# Mutating a minibinder against esterase FUS5

The target is esterase FUS5 from Apioideae, possibly a single domain of it.

Target sequence: MKKSKVLCLHGGTSSAAHFKEQLQIWPSNVLEEMDLVFLDGPFLIDNIKVPTFRWYDTQDATKLDSTFNQSIAYIEETMAKLGPFDGVLGFSQGACIAAALPGMQAQH

Starting binder: SLPFVIVPLDANLSDDELKDILDLLKRYFKDKGIKNQPPYNPDEALDKIEKKFKKNRDRPLEEQLKEMLEDIKKARKDPGKVPVIVVVQN

In silico complex, binder last:
Amino acid sequence: MKKSKVLCLHGGTSSAAHFKEQLQIWPSNVLEEMDLVFLDGPFLIDNIKVPTFRWYDTQDATKLDSTFNQSIAYIEETMAKLGPFDGVLGFSQGACIAAALPGMQAQH
Amino acid sequence: SLPFVIVPLDANLSDDELKDILDLLKRYFKDKGIKNQPPYNPDEALDKIEKKFKKNRDRPLEEQLKEMLEDIKKARKDPGKVPVIVVVQN
């Protein structure tokens, strides 16, 4: 059986690079069992020292639905380009997206 | 379709912070019309996150990760339901 290919979704105000570093607390022999692909969210928040991103807007309720839907579409496009993926791993805000993905896919 | 979802959580989350995460997920499931339908059950996903957080916060990370790899293997061999795998870490 091939390694599981897993898309990794960072938390709010974070990045693919930060989440990859954060996950290094897992032993290398566990990380090596998966092919992990780390993705930056589509909405840049801050790029003063390092770029940080989010998946959806929680501060402006009028934009929550549109940013959430844009992130789902972006992730689905990414999975089509880089896939097939066997799973998704999401932290904090990324966990909300990750938990929604199987349900959103079933609606299509 | 995705055979599994992995949710790493911070062991230092308070009960109130965990509740906030679960409430946010529940709101998003409702707002997006995500219902209990095969292969995914969002109500079971919420329950799993809560129960596994409480169980796993006192378990060694290595033991949790071994179980995770076993669960991934099972999910890929016998897809019929999308498991939510919870890992609690510092």
């Amino acid at each position: 059986m091939k390694k599981s290919k897993v898309l990794c979704l960072h938390g709010g105000t974070s990045s693919a690079a930060h989440f990859k570093e954060q996950l290094q607390i897992w032993p290398s022999n566990v990380l090596e069992e998966m092919d992990l692909v780390f993705l930056d969210g589509p909405f840049l928040i801050d790029n003063i020292k390092v770029p940080t991103f989010r998946w959806y807007d929680t501060q402006d309720a009028t934009k929550l639905d549109s940013t959430f839907n844009q992130s789902i579409a972006y992730i689905e496009e990414t999975m089509a380009k880089l896939g097939p993926f066997d799973g998704v791993l999401g932290f904090s805000q990324g966990a909300c997206i990750a938990a929604a993905l199987p349900g959103m896919q079933a609606q299509h | 379709s995705l055979p599994f979802v992995i949710v790493p959580l911070d062991a230092n989350l308070s009960d109130d912070e965990l509740k906030d995460i679960l409430d946010l997920l529940k709101r998003y499931f409702k707002d997006k019309g995500i219902k209990n339908q095969p292969p995914y059950n969002p109500d079971e996903a919420l329950d799993k996150i809560e129960k596994k957080f409480k169980k796993n916060r006192d378990r060694p990370l290595e033991e949790q990760l071994k179980e995770m790899l076993e669960d991934i293997k099972k999910a890929r061999k016998d897809p019929g339901k999308v498991p939510v795998i919870v890992v609690v870490q510092n």

All structures and outcomes here are computed predictions, and none is a laboratory measurement.

## The binder's first helix and flanking loops

In which direction does p.Asp31Glu shift affinity for the target? Downward, by prediction, from the starting design. Binder Asp31 sits in the first helix near the target's Asp65, and glutamate keeps the same pairing of negative charges. Its longer reach may worsen the repulsion, though the contacts do not establish this.

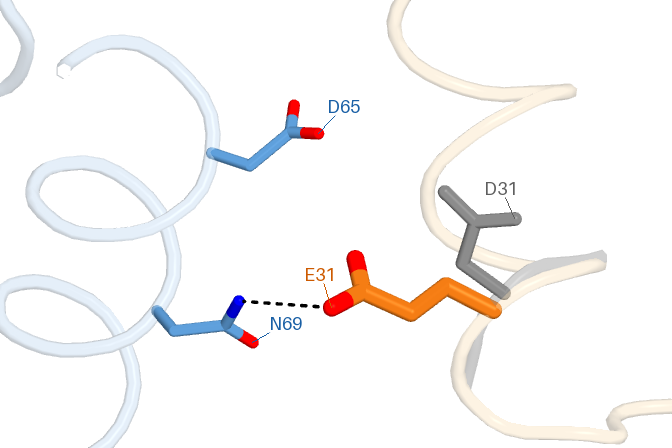
Binder mutation p.Asp31Glu near target Asp65 and Asn69, with the old binder overlaid on the new pose, the old side chain gray, the new one orange and target residues blue. Throughout, dashed lines are the polar contacts of just the one model drawn; only those that persist from model to model count as bonds in the text.

Gain, loss or no change from p.Pro3Leu with p.Ile21Met? A predicted gain, and both mutations are carried forward. In the binder's opening loop, Leu3 keeps proline's contact with target Asp86 and adds a backbone hydrogen bond to it, as does neighboring Phe4. In the first helix, Met21 reaches target Cys96, where isoleucine had no lasting contact. Either mutation could be responsible, and the gain comes despite binder Arg76 losing its salt bridge to Asp86.

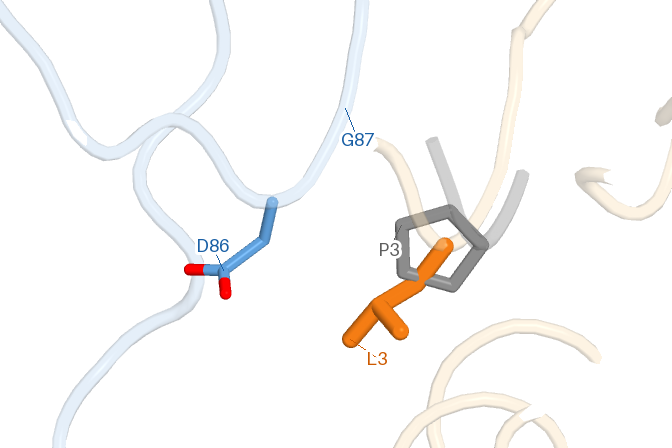
Binder mutation p.Pro3Leu beside target Asp86 and Gly87.

What is the likely effect of p.Leu2Ile with p.Leu25Lys? A predicted loss in binding relative to the best design so far. Binder Ile2 reaches target Met79, Leu101 and Pro102 but gives up Gly87 and a hydrogen bond to Gln105. In the first helix, Leu25 covered target Cys96, Ala99 and Ala100, while lysine keeps only Cys96. A charge plausibly suits this nonpolar patch poorly, but the two effects cannot be separated.

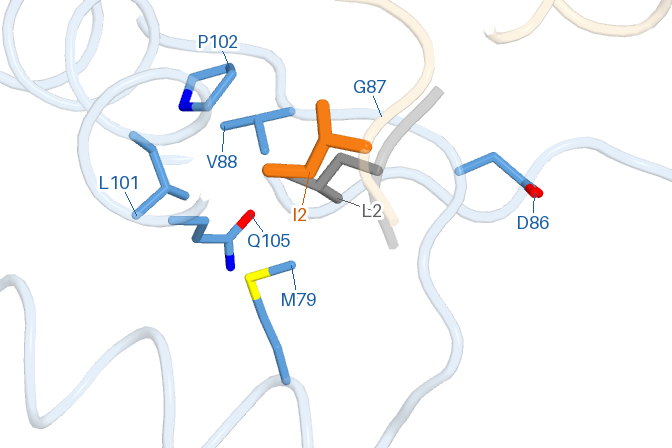
Binder mutation p.Leu2Ile among target Met79, Asp86, Gly87, Val88, Leu101, Pro102 and Gln105.

Is it true that p.Ile34Tyr changes binding very little? No, predicted binding deteriorates. In the loop after the binder's first helix, Ile34 rests against target Gly103, Met104 and Gln107. Tyrosine keeps the outer two and hydrogen-bonds to the Met104 backbone. Farther off, binder Phe4 loses its hold on target Ser4, Val6 and the Asp86 backbone, but the local contacts offer no clear cause.

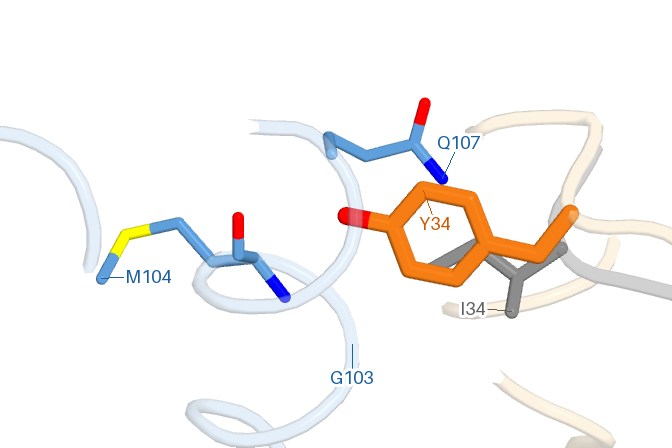
Binder mutation p.Ile34Tyr near target Gly103, Met104 and Gln107.

Would p.Leu24Asn compromise the binder's hold? Yes, it is predicted to. From the first helix, binder Leu24 nestles among target Tyr56, Leu64, Phe68 and Cys96. Asparagine holds none of them consistently, suggesting that this largely hydrophobic pocket needs a nonpolar occupant.

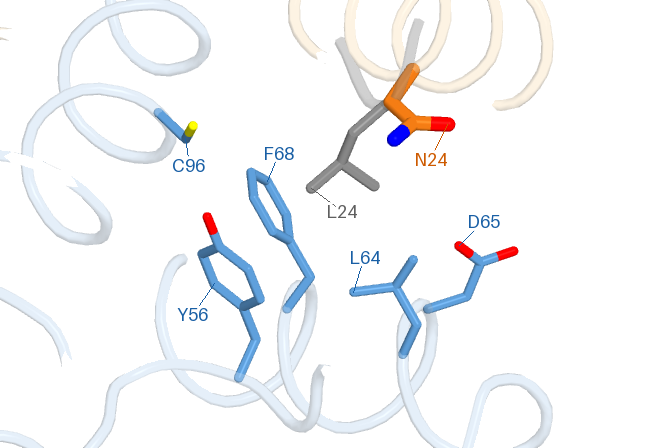
Binder mutation p.Leu24Asn with target Tyr56, Leu64, Asp65, Phe68 and Cys96.

## The binder's strands and loops

Which way does p.Pro8Leu move affinity? Upward in the prediction, so this candidate becomes the best design so far. In the binder's first strand, Pro8 lay against target Leu89, Gly90 and Phe91. Leucine keeps Phe91, reaches Phe19 and Trp26, and forms backbone hydrogen bonds with Gly90 and Ser92. Proline has no backbone NH to donate, so replacing it probably lets the strand pairing extend.

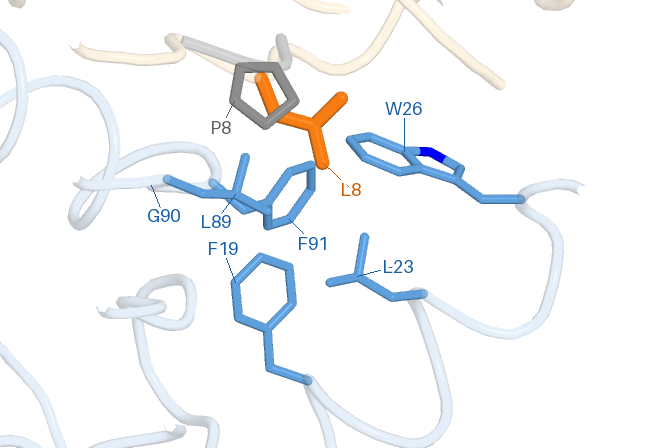
Binder mutation p.Pro8Leu among target Phe19, Leu23, Trp26, Leu89, Gly90 and Phe91.

Do p.Tyr40Phe and p.Lys77Arg bring a gain, a loss or no change? No change is predicted, and neither is kept. Without its hydroxyl, binder loop residue 40 loses a hydrogen bond to the target's Ala99 backbone, but keeps Pro102 and adds Gly103. In the third helix, Lys77 only grazed target Met1, and arginine finds no regular partner.

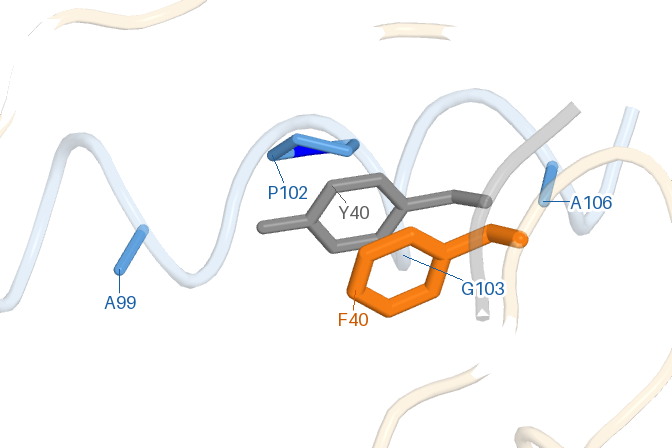
Binder mutation p.Tyr40Phe near target Ala99, Pro102, Gly103 and Ala106.

What is p.Ile6Val likely to do? Nothing much to predicted binding, so isoleucine stays. Both residues, in the binder's first strand, touch target Leu89 and make backbone hydrogen bonds with Val88 and Gly90. Both are β-branched and suit a strand, and the extra carbon appears dispensable.

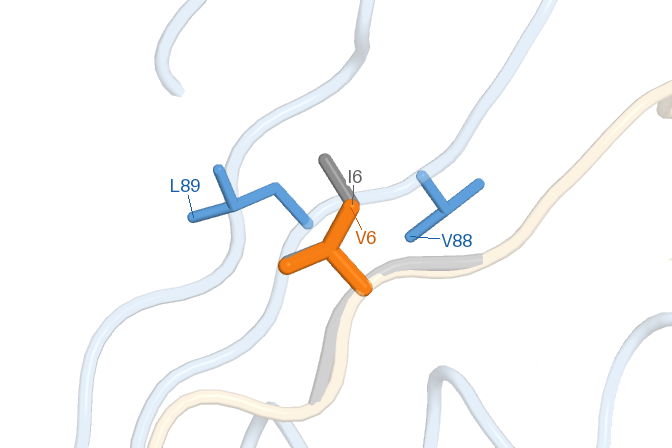
Binder mutation p.Ile6Val beside target Val88 and Leu89.

Is it true that p.Pro39Met makes little difference? Yes, predicted binding holds level, and proline stays. Binder loop residue Pro39 leans on target Ala106, whereas methionine merely brushes Gln105 and Ala106. This edge of the interface seems to offer a longer side chain little to grip.

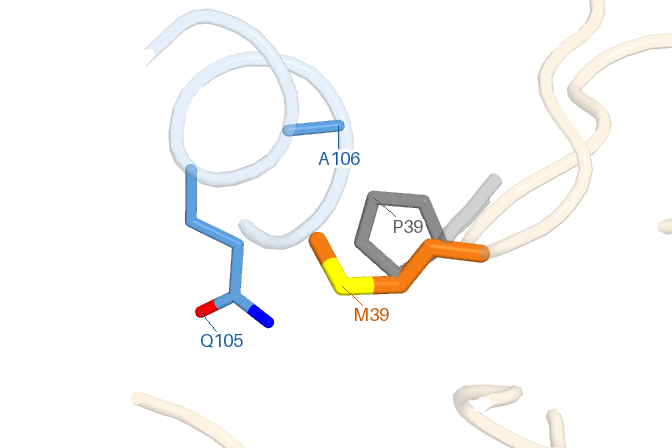
Binder mutation p.Pro39Met near target Gln105 and Ala106.

Would p.Gln89Lys loosen the binder's hold? Probably not; the hold is expected to stay the same, and glutamine remains. In the binder's second strand, Gln89 hydrogen-bonds to target Trp26. Lysine gives that up and lies against Phe91, perhaps an even trade.

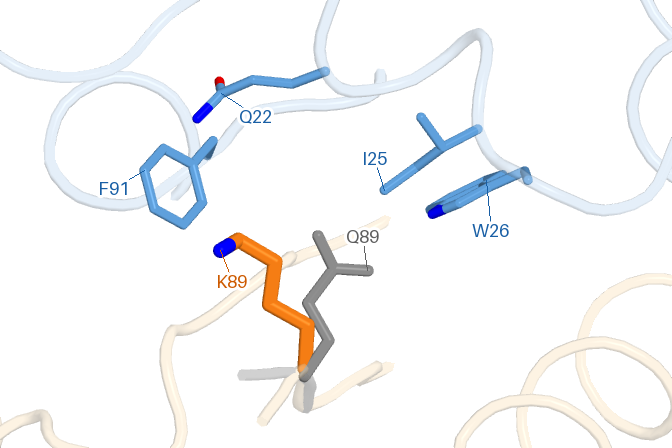
Binder mutation p.Gln89Lys with target Gln22, Ile25, Trp26 and Phe91.

## Along the helices and neighboring sites

In which direction do p.Ile34Tyr and p.Leu69Ile shift affinity? In neither, by prediction, and the pair is set aside. Binder Tyr34 keeps target Gly103 and swaps Gln107 for Met104, while Ile69 in the third helix meets target Val30 and Glu33 just as leucine did. Tyrosine's earlier penalty does not recur, but both the background and the accompanying mutation differ, so the reason is unclear.

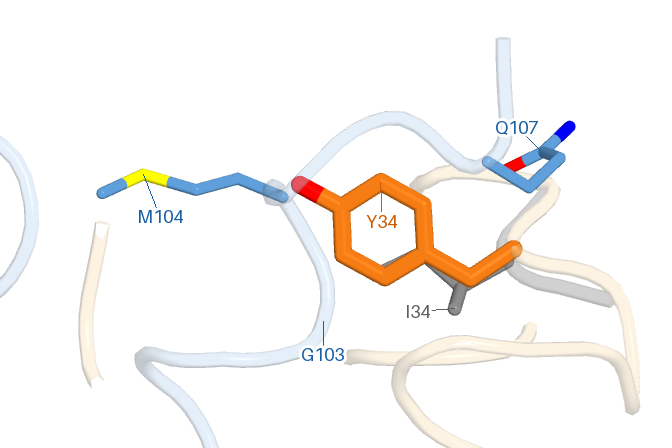
Binder mutation p.Ile34Tyr beside target Gly103, Met104 and Gln107.

Gain, loss or no change from p.Leu24Phe with p.Ile34Val? No predicted change, so neither is adopted. Binder Phe24 retains target Leu64, Phe68 and Cys96 but loses Tyr56, and Val34 matches isoleucine's contacts with target Gly103 and Gln107. Both sites stay hydrophobic, which may be enough.

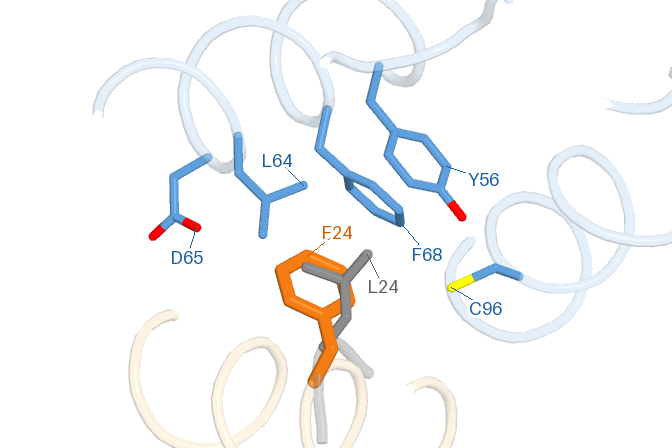
Binder mutation p.Leu24Phe among target Tyr56, Leu64, Asp65, Phe68 and Cys96.

What effect is expected from p.Pro38Trp? No real change in binding is expected, and proline stays. At this binder loop position, both residues only skim target Ala106, so the large ring apparently finds nothing to bury itself against.

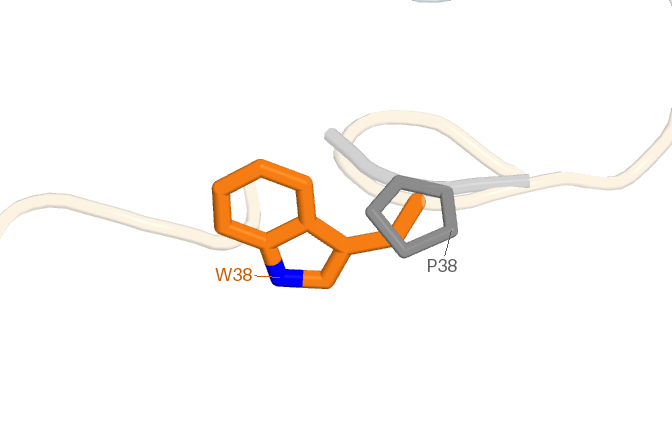
Binder mutation p.Pro38Trp, with no target residue near enough to be drawn.

Is it true that p.Leu8Val changes binding very little? Yes, according to the prediction, and leucine is retained. In the binder's first strand, valine trades target Phe19 for Leu89 but keeps Trp26, Phe91 and the backbone bonds to Gly90 and Ser92. This suggests that leucine's advantage over proline owes more to the backbone pairing than to reaching Phe19.

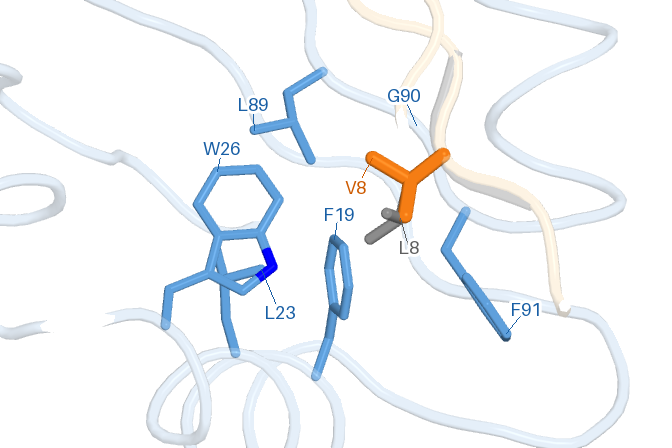
Binder mutation p.Leu8Val with target Phe19, Leu23, Trp26, Leu89, Gly90 and Phe91.

Would p.Met68Trp compromise the hold on the target? Yes, a weaker hold is predicted. In the third helix, binder Met68 rests on target Trp26, whereas tryptophan lies against Val30, Glu33 and Met34. Binder Arg76 also shifts from the target's Lys2 backbone to Glu33. The rigid ring may not fit where flexible methionine does, and its new contacts do not appear to compensate.

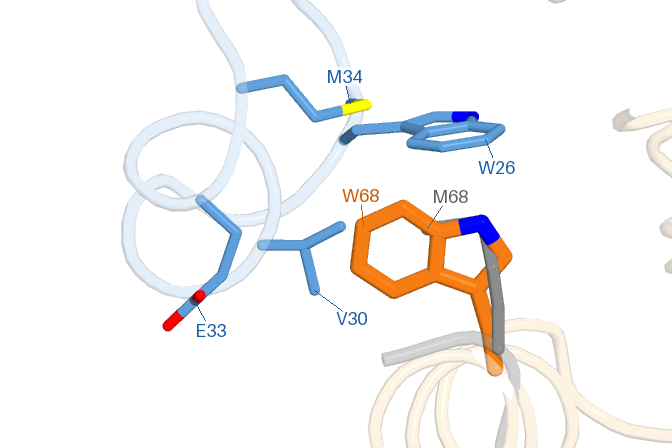
Binder mutation p.Met68Trp near target Trp26, Val30, Glu33 and Met34.

Which way does p.Leu24Phe alone move affinity? Neither way; predicted affinity is unchanged, and leucine stays. Binder Phe24 again loses target Tyr56 and keeps the rest of the pocket. Nearby, binder Tyr28 and Lys32 gain hydrogen bonds to target Asn69, while binder Leu25 slips off target Ala99 and Ala100. These shifts may cancel out.

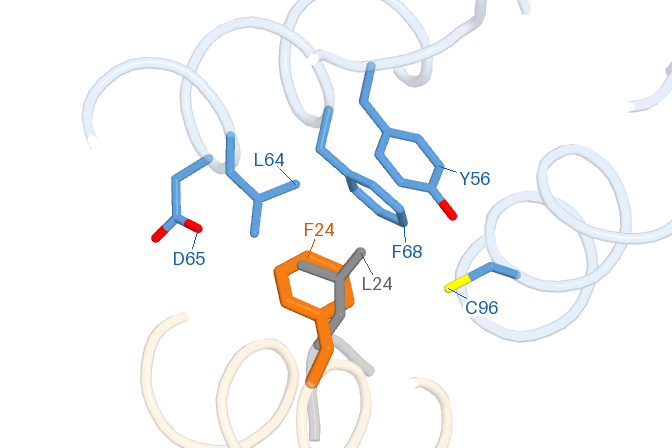
Binder mutation p.Leu24Phe beside target Tyr56, Leu64, Asp65, Phe68 and Cys96.

Do p.Gln37Glu and p.Glu62Asp bring a gain, a loss or no change? No change is predicted, and neither is kept. Binder loop residue 37 loses a faint contact with target Ala106, and residue 62 in the third helix picks up an equally faint one with target Pro27. Both seem too peripheral to matter much.

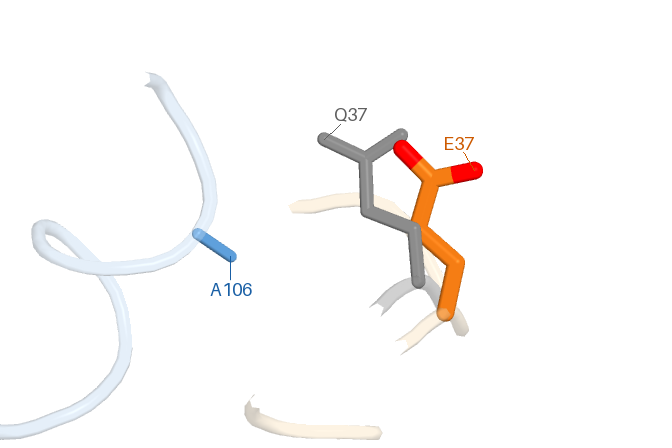
Binder mutation p.Gln37Glu near target Ala106.

## What the target wants from a binder

The best design overall carries p.Pro3Leu, p.Ile21Met and p.Pro8Leu. It is predicted to bind far better than the starting design, with a confidently modelled interface.

Final binder: SLLFVIVLLDANLSDDELKDMLDLLKRYFKDKGIKNQPPYNPDEALDKIEKKFKKNRDRPLEEQLKEMLEDIKKARKDPGKVPVIVVVQN

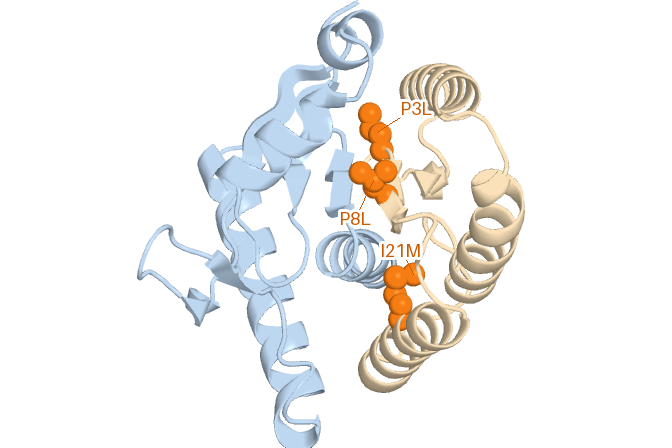
The final complex, with the target pale blue, the binder pale orange and the side chains that differ from the start as orange spheres.

The predictions favor a binder strand that pairs with the target from Asp86 to Ser92, through backbone hydrogen bonds at binder positions 3, 4, 6 and 8. Nonpolar side chains suit it: isoleucine or valine at 6, and leucine or valine rather than proline at 8. Leucine at 3 is supported only together with methionine at 21.

On the binder's first helix, they favor leucine or phenylalanine at 24 for the pocket around target Leu64, Phe68 and Cys96, with Met21 and Leu25 covering the adjoining nonpolar patch. On the third helix, they favor methionine at 68 against target Trp26. Binder positions 37 to 39 appear tolerant but unrewarding.

The predictions argue against asparagine at binder position 24, tryptophan at 68, glutamate at 31 beside target Asp65, and the combination of isoleucine at 2 with lysine at 25. Tyrosine at 34 brings no predicted benefit and, in one setting, a loss.